A tryptophan, immediately followed by a second one in an aromatic-rich loop, was the most distinctive residue of this site on the target, a minor tail protein (possibly just one domain of it). The binder was a 126-residue nanobody, numbered here sequentially rather than by an antibody scheme. All structures and binding effects below were computed, not measured.

Target: MMNEFVWKLEVEYPEGPNYAPPNWEPDDEYIDRFGTDQFWWPTVRRCYLSRSAAVNRANLLESYGARVRLFRSQPLTFEERNFQHTYPPLRSLPGGAE

Starting nanobody: QVQLVESGGGLVQAGGSLRLSCAVSGRTSDLYFVGWFRQAPGKEREFVAGIMVAPGNTYVADSAKGRFTISRDNAKNSVYLQMDSLKPEDTALYYCAAIDADGYPGPNSAESYDYWGQGTQVTVSS

The first variant made the substitution Pro55→Ala in CDR2. The starting design had no reliable pose, so the proline had no assignable contacts. With alanine, predicted binding appeared greatly enhanced, and this became the current lead. Ala55 packed against the target's Tyr13 and Trp41. Removing proline's backbone constraint may have let the loop settle against those rings.

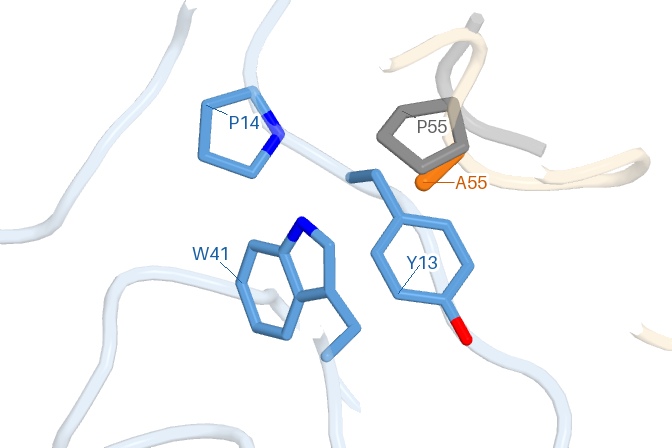
Pro55→Ala near target Tyr13, Pro14 and Trp41, with the old side chain gray, the new one orange and target residues blue. In every panel, a dashed line is a polar contact in that particular model; some don't hold up in repeat predictions, and the text doesn't count them.

Pro107→Tyr replaced a CDR3 residue resting on target Trp40. Versus the current lead, this was predicted to be the weaker binder, and it was dropped. Tyrosine still touched Trp40 and hydrogen-bonded to target Thr36, but the binder's Pro105 and Asn108 lost their packing on target Thr43 and Gly35. The proline may have been shaping the loop.

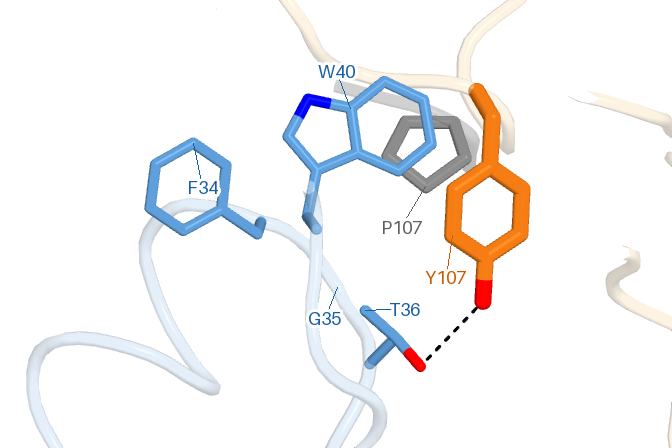
Pro107→Tyr near target Phe34, Gly35, Thr36 and Trp40.

Ala54→Trp enlarged a CDR2 side chain that lay against target Tyr13. The binder was expected to bind far less tightly, so alanine stayed. Tryptophan reached no new partner, which suggested that its bulk was simply hard to accommodate.

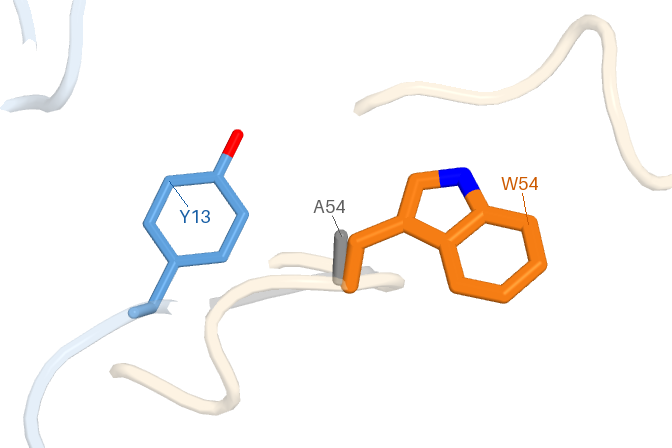
Ala54→Trp beside target Tyr13.

Tyr32→His in CDR1 came with Ala101→Asn in CDR3. Tyr32 had packed on target Trp40 and Thr43 and hydrogen-bonded to Trp40 and the Trp41 backbone, while Ala101 only grazed target Thr43 through Arg46. The pair seemed to help in the prediction and became the current lead.

His32 gave up the Trp40 hydrogen bond, kept the other contacts and added packing on Trp41. Asn101 bonded through its backbone to Thr43, packed on Val44 and hydrogen-bonded to that residue's backbone. The binder's Ile99 and Pro107 also gained packing on Trp40 and Thr36, respectively. Closer fit apparently outweighed the loss of the binder's Asp100 and Asp102 salt bridges and Asp30 packing, all with target Arg46, though neither substitution could be credited alone.

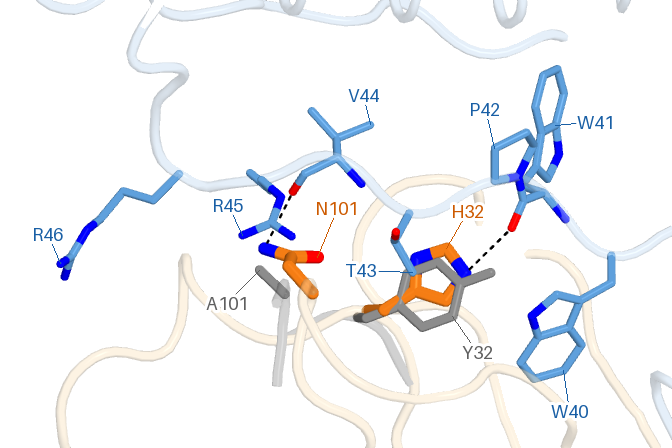
Tyr32→His and Ala101→Asn along target Trp40 through Arg46.

Next came Gly56→Ser in CDR2 with Ser112→Asn in CDR3. Gly56 had brushed target Pro17, and Ser112 had no lasting contact. The modelled interaction gained strength over the current lead, and both were carried forward. Ser56 only skimmed target Pro14 through Pro17, Asn112 made no steady contact, and the binder's Pro105 came off Trp40. These contacts did not explain the gain.

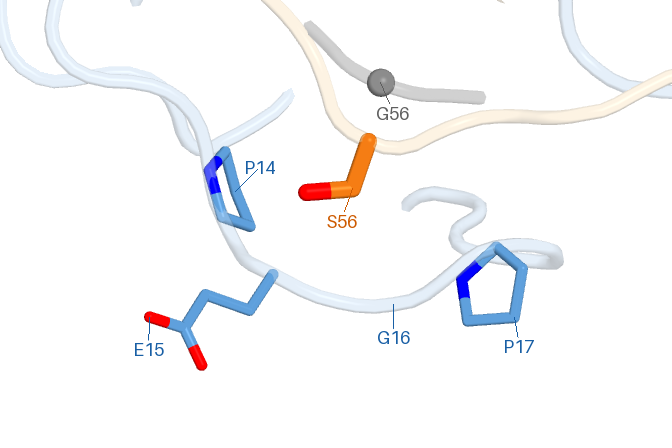
Gly56→Ser near target Pro14, Glu15, Gly16 and Pro17.

Ala54→Ile put a branched side chain where alanine met target Tyr13. The prediction was that it bound much less strongly than the current lead, and it was discarded. Ile54 touched both Tyr13 and Trp41, but the binder's Ala55 lost Trp41, while Pro105 regained Trp40. The larger residue probably crowded its neighbour out.

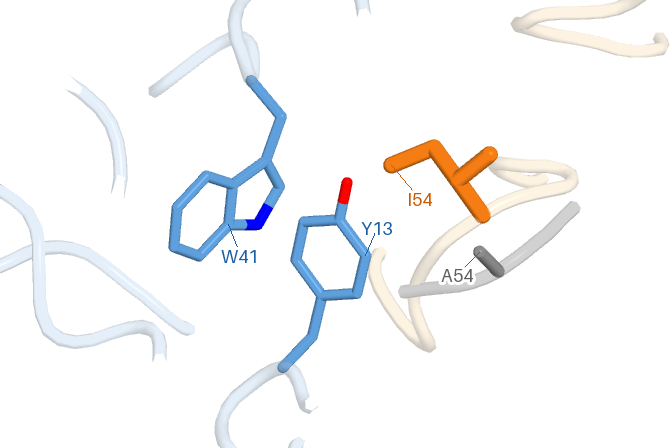
Ala54→Ile beside target Tyr13 and Trp41.

Ser109→Arg and Ala110→Val changed two CDR3 residues without steady target contacts. In their presence, predicted binding appeared essentially unaffected, and the current lead stood. Arg109 just reached target Arg33 and Val110 stayed clear, so both probably lay outside the working interface.

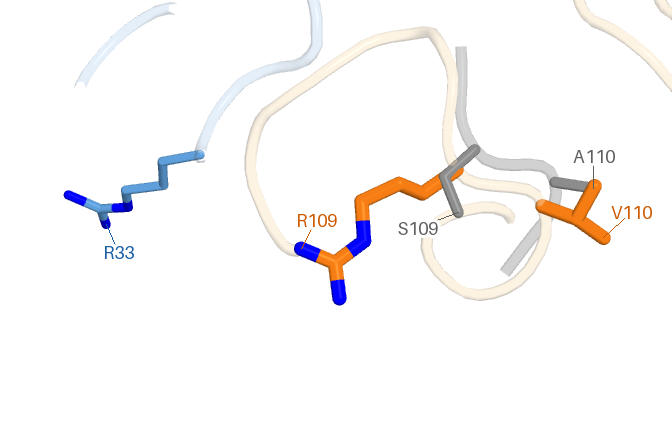
Ser109→Arg and Ala110→Val, with target Arg33.

Ala54→Thr was paired with Asn108→Leu. The alanine had packed on target Tyr13, and the CDR3 asparagine had hydrogen-bonded to the backbone of target Gly35. Versus the current lead, this was computed to be much the weaker binder and was set aside. Thr54 still met Tyr13, while Leu108, lacking a polar side chain, merely packed on Gly35. Either crowding at 54 or the lost bond could have been responsible.

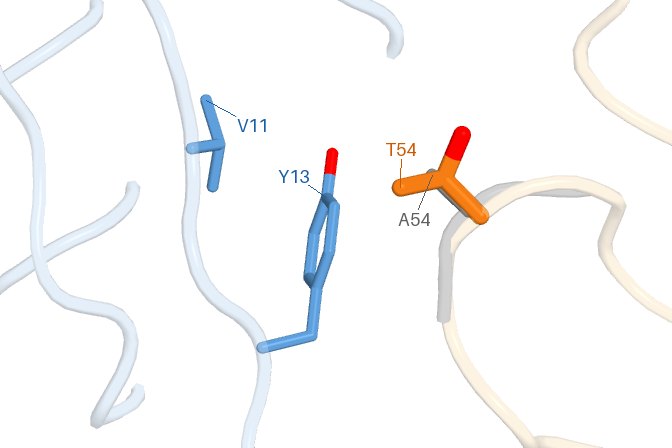
Ala54→Thr near target Val11 and Tyr13.

Ser56→Asn came with Asp102→Gly. Ser56 had lightly touched target Pro14 through Pro17, while Asp102 in CDR3 packed on target Arg45 and formed a salt bridge with it. The binder was expected to bind about as tightly, and neither was adopted. Asn56 hydrogen-bonded to the Pro14 backbone, and Gly102 lost steady contact. The effects may have cancelled, or both may have been small.

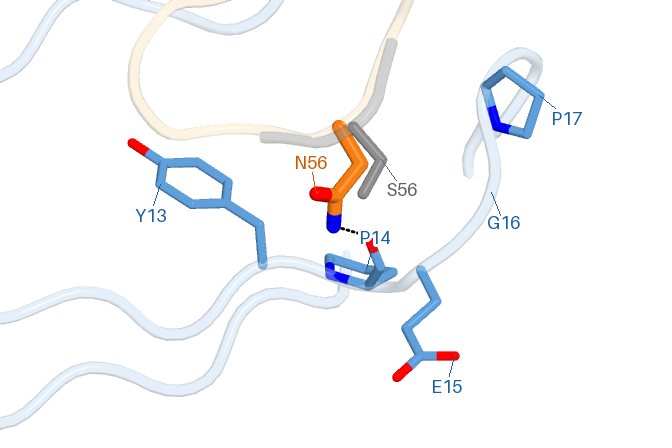
Ser56→Asn near target Tyr13 through Pro17.

Ser56→Gly undid the serine near target Pro17, while Tyr59→Arg replaced a CDR2 ring that packed on target Gln38 and Trp40 and hydrogen-bonded to the Phe39 backbone. The combination seemed to hurt predicted binding badly and was dropped. No reliable pose remained. Since earlier leads had docked with Gly56, losing the tyrosine was the likelier cause.

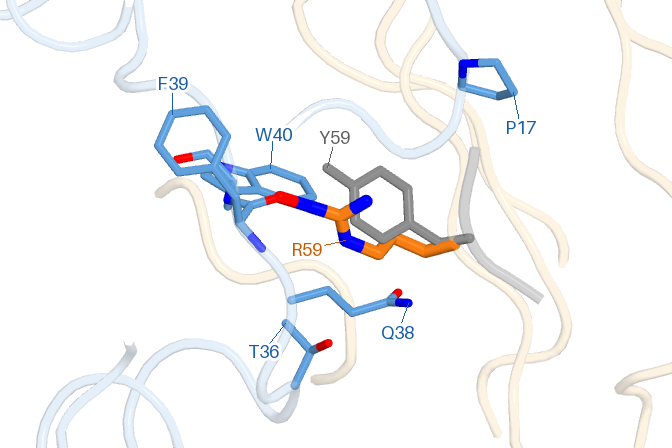
Tyr59→Arg near target Pro17, Thr36, Gln38, Phe39 and Trp40.

Gly103→Ala added a methyl group to a CDR3 residue that grazed target Thr43. The modelled interaction lost a great deal of strength against the current lead, so glycine stayed. Alanine made the same faint contact, leaving the result unexplained by the interface. The loop may have needed a backbone conformation that glycine adopts more easily.

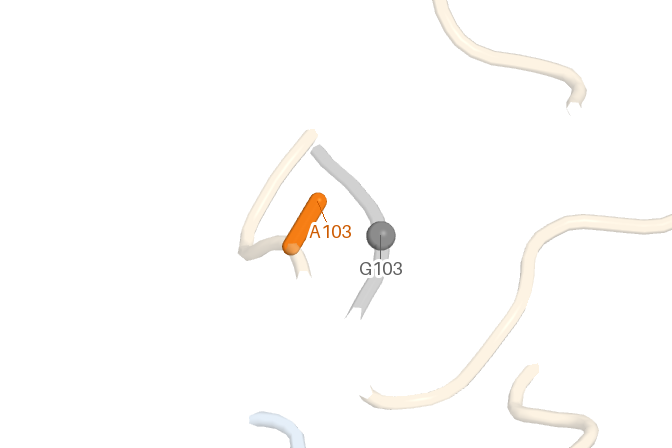
Gly103→Ala, with no target residue close enough to be drawn.

His32→Ile was combined with Ala55→Pro. His32 had packed on target Trp40, Trp41 and Thr43 and bonded to the Trp41 backbone, and Ala55 had rested on Tyr13 and Trp41. This variant was predicted to bind far less strongly than the current lead and was not kept. Pro55 retained both partners, but Ile32 hardly reached Thr43. The binder's Asn57 lost its hydrogen bond to Trp41, and Asn101 let go of Thr43 and Val44. Losing the polar ring plausibly loosened the interface, though the restored proline was also suspect.

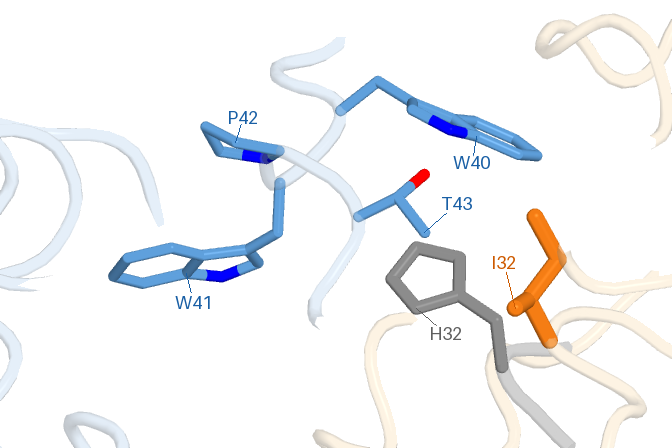
His32→Ile near target Trp40, Trp41, Pro42 and Thr43.

Ala55→Ile and Asn57→Phe made CDR2 more hydrophobic. Ala55 had touched target Tyr13 and Trp41, and Asn57 had hydrogen-bonded to Trp41 and the Tyr19 backbone. In their presence, predicted binding appeared sharply diminished, and both were dropped. The variant had no dependable pose, perhaps because it added bulk while removing hydrogen bonds.

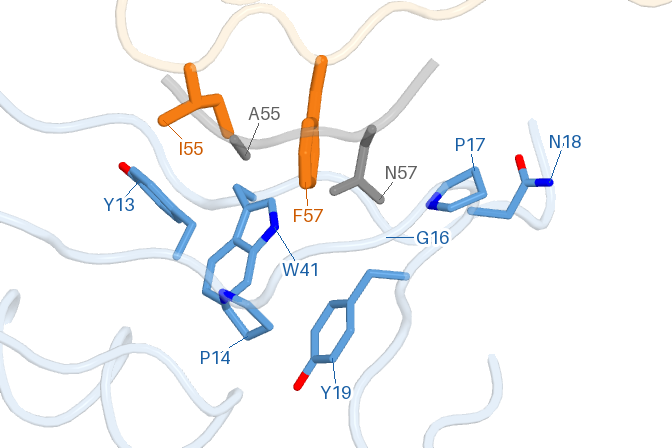
Ala55→Ile and Asn57→Phe near target Tyr13, Pro17, Tyr19 and Trp41.

Ala55→Phe came with Asn108→Gln, changing the residue against target Tyr13 and Trp41 and the one bonded to the Gly35 backbone. Versus the current lead, this was modelled as a far weaker binder and was discarded. It could not be placed reliably. Phenylalanine may have been too large or glutamine too long, and the pairing could not tell them apart.

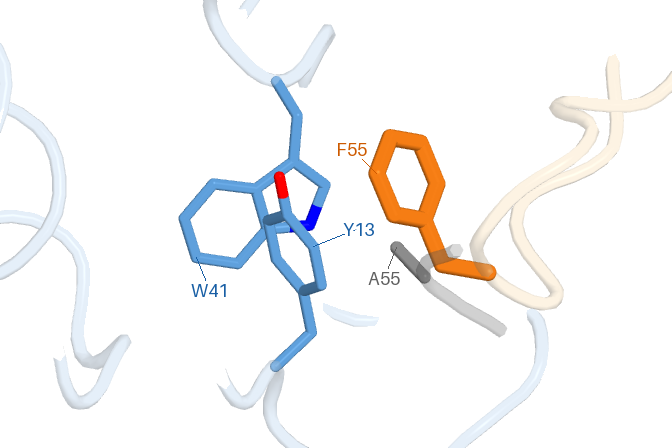
Ala55→Phe beside target Tyr13 and Trp41.

Pro107→Ile replaced the ring lying on target Thr36 and Trp40. The binder was expected to bind less tightly, so proline stayed. Isoleucine kept both contacts and added a backbone-to-backbone hydrogen bond with target Phe34, while the binder's Pro105 and Asn108 gained packing on Trp40 and Gly35. As with tyrosine here, new contacts brought no benefit, pointing again to proline's rigidity.

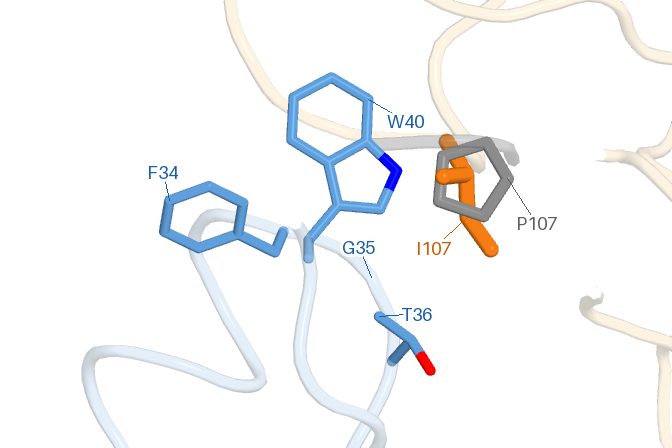
Pro107→Ile near target Phe34, Gly35, Thr36 and Trp40.

Asp30→Ser changed a CDR1 residue that formed a salt bridge with target Arg46. It seemed to do little to predicted binding, and the current lead stood. Serine made no lasting contact, so the bridge was probably worth little, as is common when water competes for the charges.

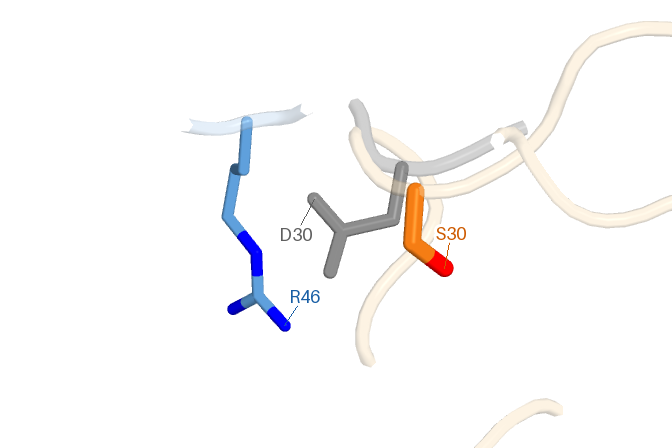
Asp30→Ser near target Arg46.

Phe33→Tyr in CDR1 and Ile99→Val in CDR3 altered two residues packed on target Trp40. The computed interaction lost much of its strength against the current lead, and neither was kept. Tyr33 stayed on Trp40 and hydrogen-bonded to the Trp41 backbone, and the binder's Met52 gained Tyr13. However, Val99 lost contact, and the binder's His32 lost both tryptophans, including its own bond to that backbone. The new hydroxyl may have displaced histidine, while the shorter valine may have left a gap.

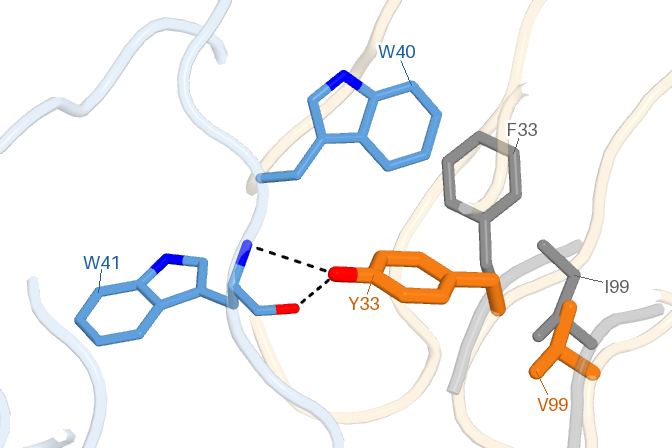
Phe33→Tyr and Ile99→Val near target Trp40 and Trp41.

Asn57→Ile was paired with Pro107→Lys. Asn57 had bonded to target Trp41 and the Tyr19 backbone, and Pro107 had packed on Thr36 and Trp40. The prediction was that this bound much less strongly than the current lead, and it was dropped. No trustworthy pose emerged. Both the lost amide and the lost proline could have contributed.

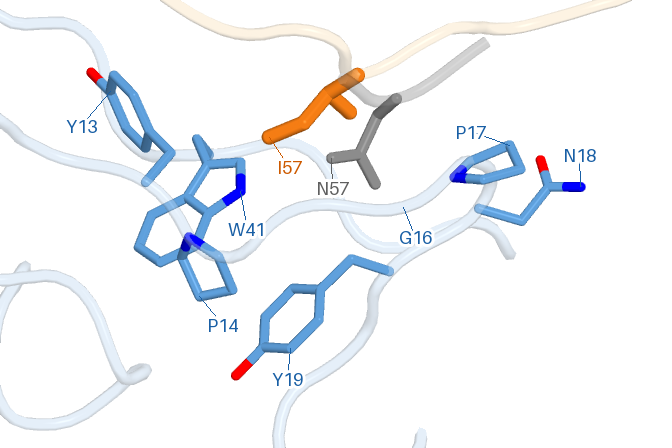
Asn57→Ile near target Tyr13, Pro17, Tyr19 and Trp41.

Ala55→Pro came with Asn101→Glu. Ala55 had packed on target Tyr13 and Trp41, while Asn101 packed on Val44 and bonded through its backbone to Thr43. In their presence, predicted binding appeared greatly diminished, and the current lead stood. Pro55 kept its contacts. Glu101 retained the Thr43 bond but traded Val44 for packing on Arg45 and a bond to the Arg46 backbone, forming no salt bridge. The first variant made proline a suspect, although glutamate was not tested separately.

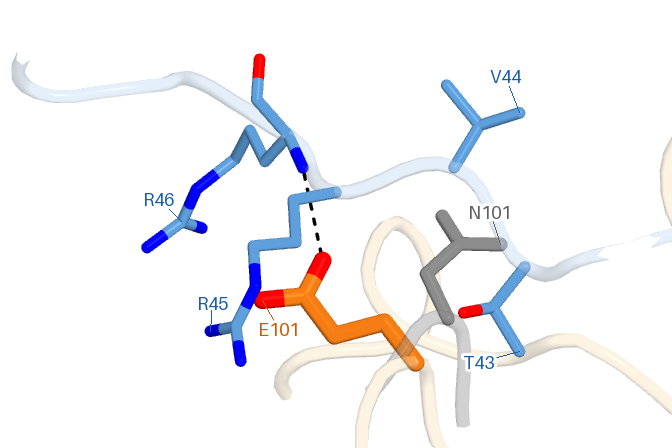
Asn101→Glu near target Thr43, Val44, Arg45 and Arg46.

The best design overall carried Tyr32→His, Pro55→Ala, Gly56→Ser, Ala101→Asn and Ser112→Asn. It was predicted to bind far better than the start, with a confidently modelled interface.

Final nanobody: QVQLVESGGGLVQAGGSLRLSCAVSGRTSDLHFVGWFRQAPGKEREFVAGIMVAASNTYVADSAKGRFTISRDNAKNSVYLQMDSLKPEDTALYYCAAIDNDGYPGPNSAENYDYWGQGTQVTVSS

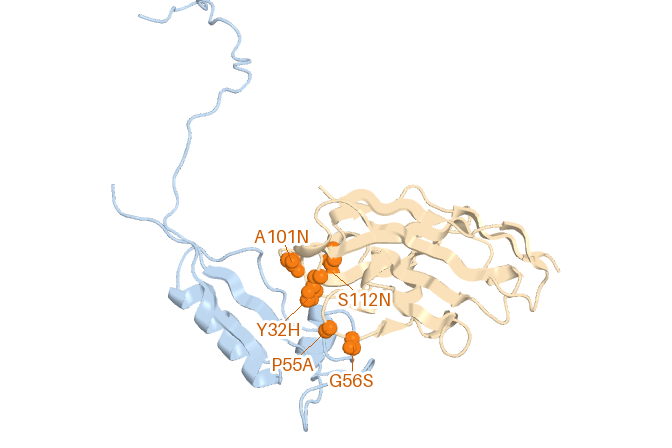
The final complex, with the target pale blue, the binder pale orange and side chains differing from the start as orange spheres.

The predictions favored a binder that surrounded target Trp40, using His32, Phe33, Met52, Tyr59, Ile99 and Pro107. Against target Tyr13 and Trp41, they favored small residues, alanine at binder positions 54 and 55. Polar side chains accompanied this packing: His32, Asn57, Tyr59 and Asn108 hydrogen-bonded to the target backbone, and Asn101 lay along target Thr43 and Val44, although these were only ever changed in pairs with other positions. Gly103 and Pro107 seemed worth keeping for loop shape, whereas salt bridges to target Arg45 and Arg46 looked dispensable, most clearly that of Asp30. The changes to avoid, by these predictions, were added bulk at 54 or 55, proline at 55, and hydrophobic replacements for the hydrogen-bonding side chains.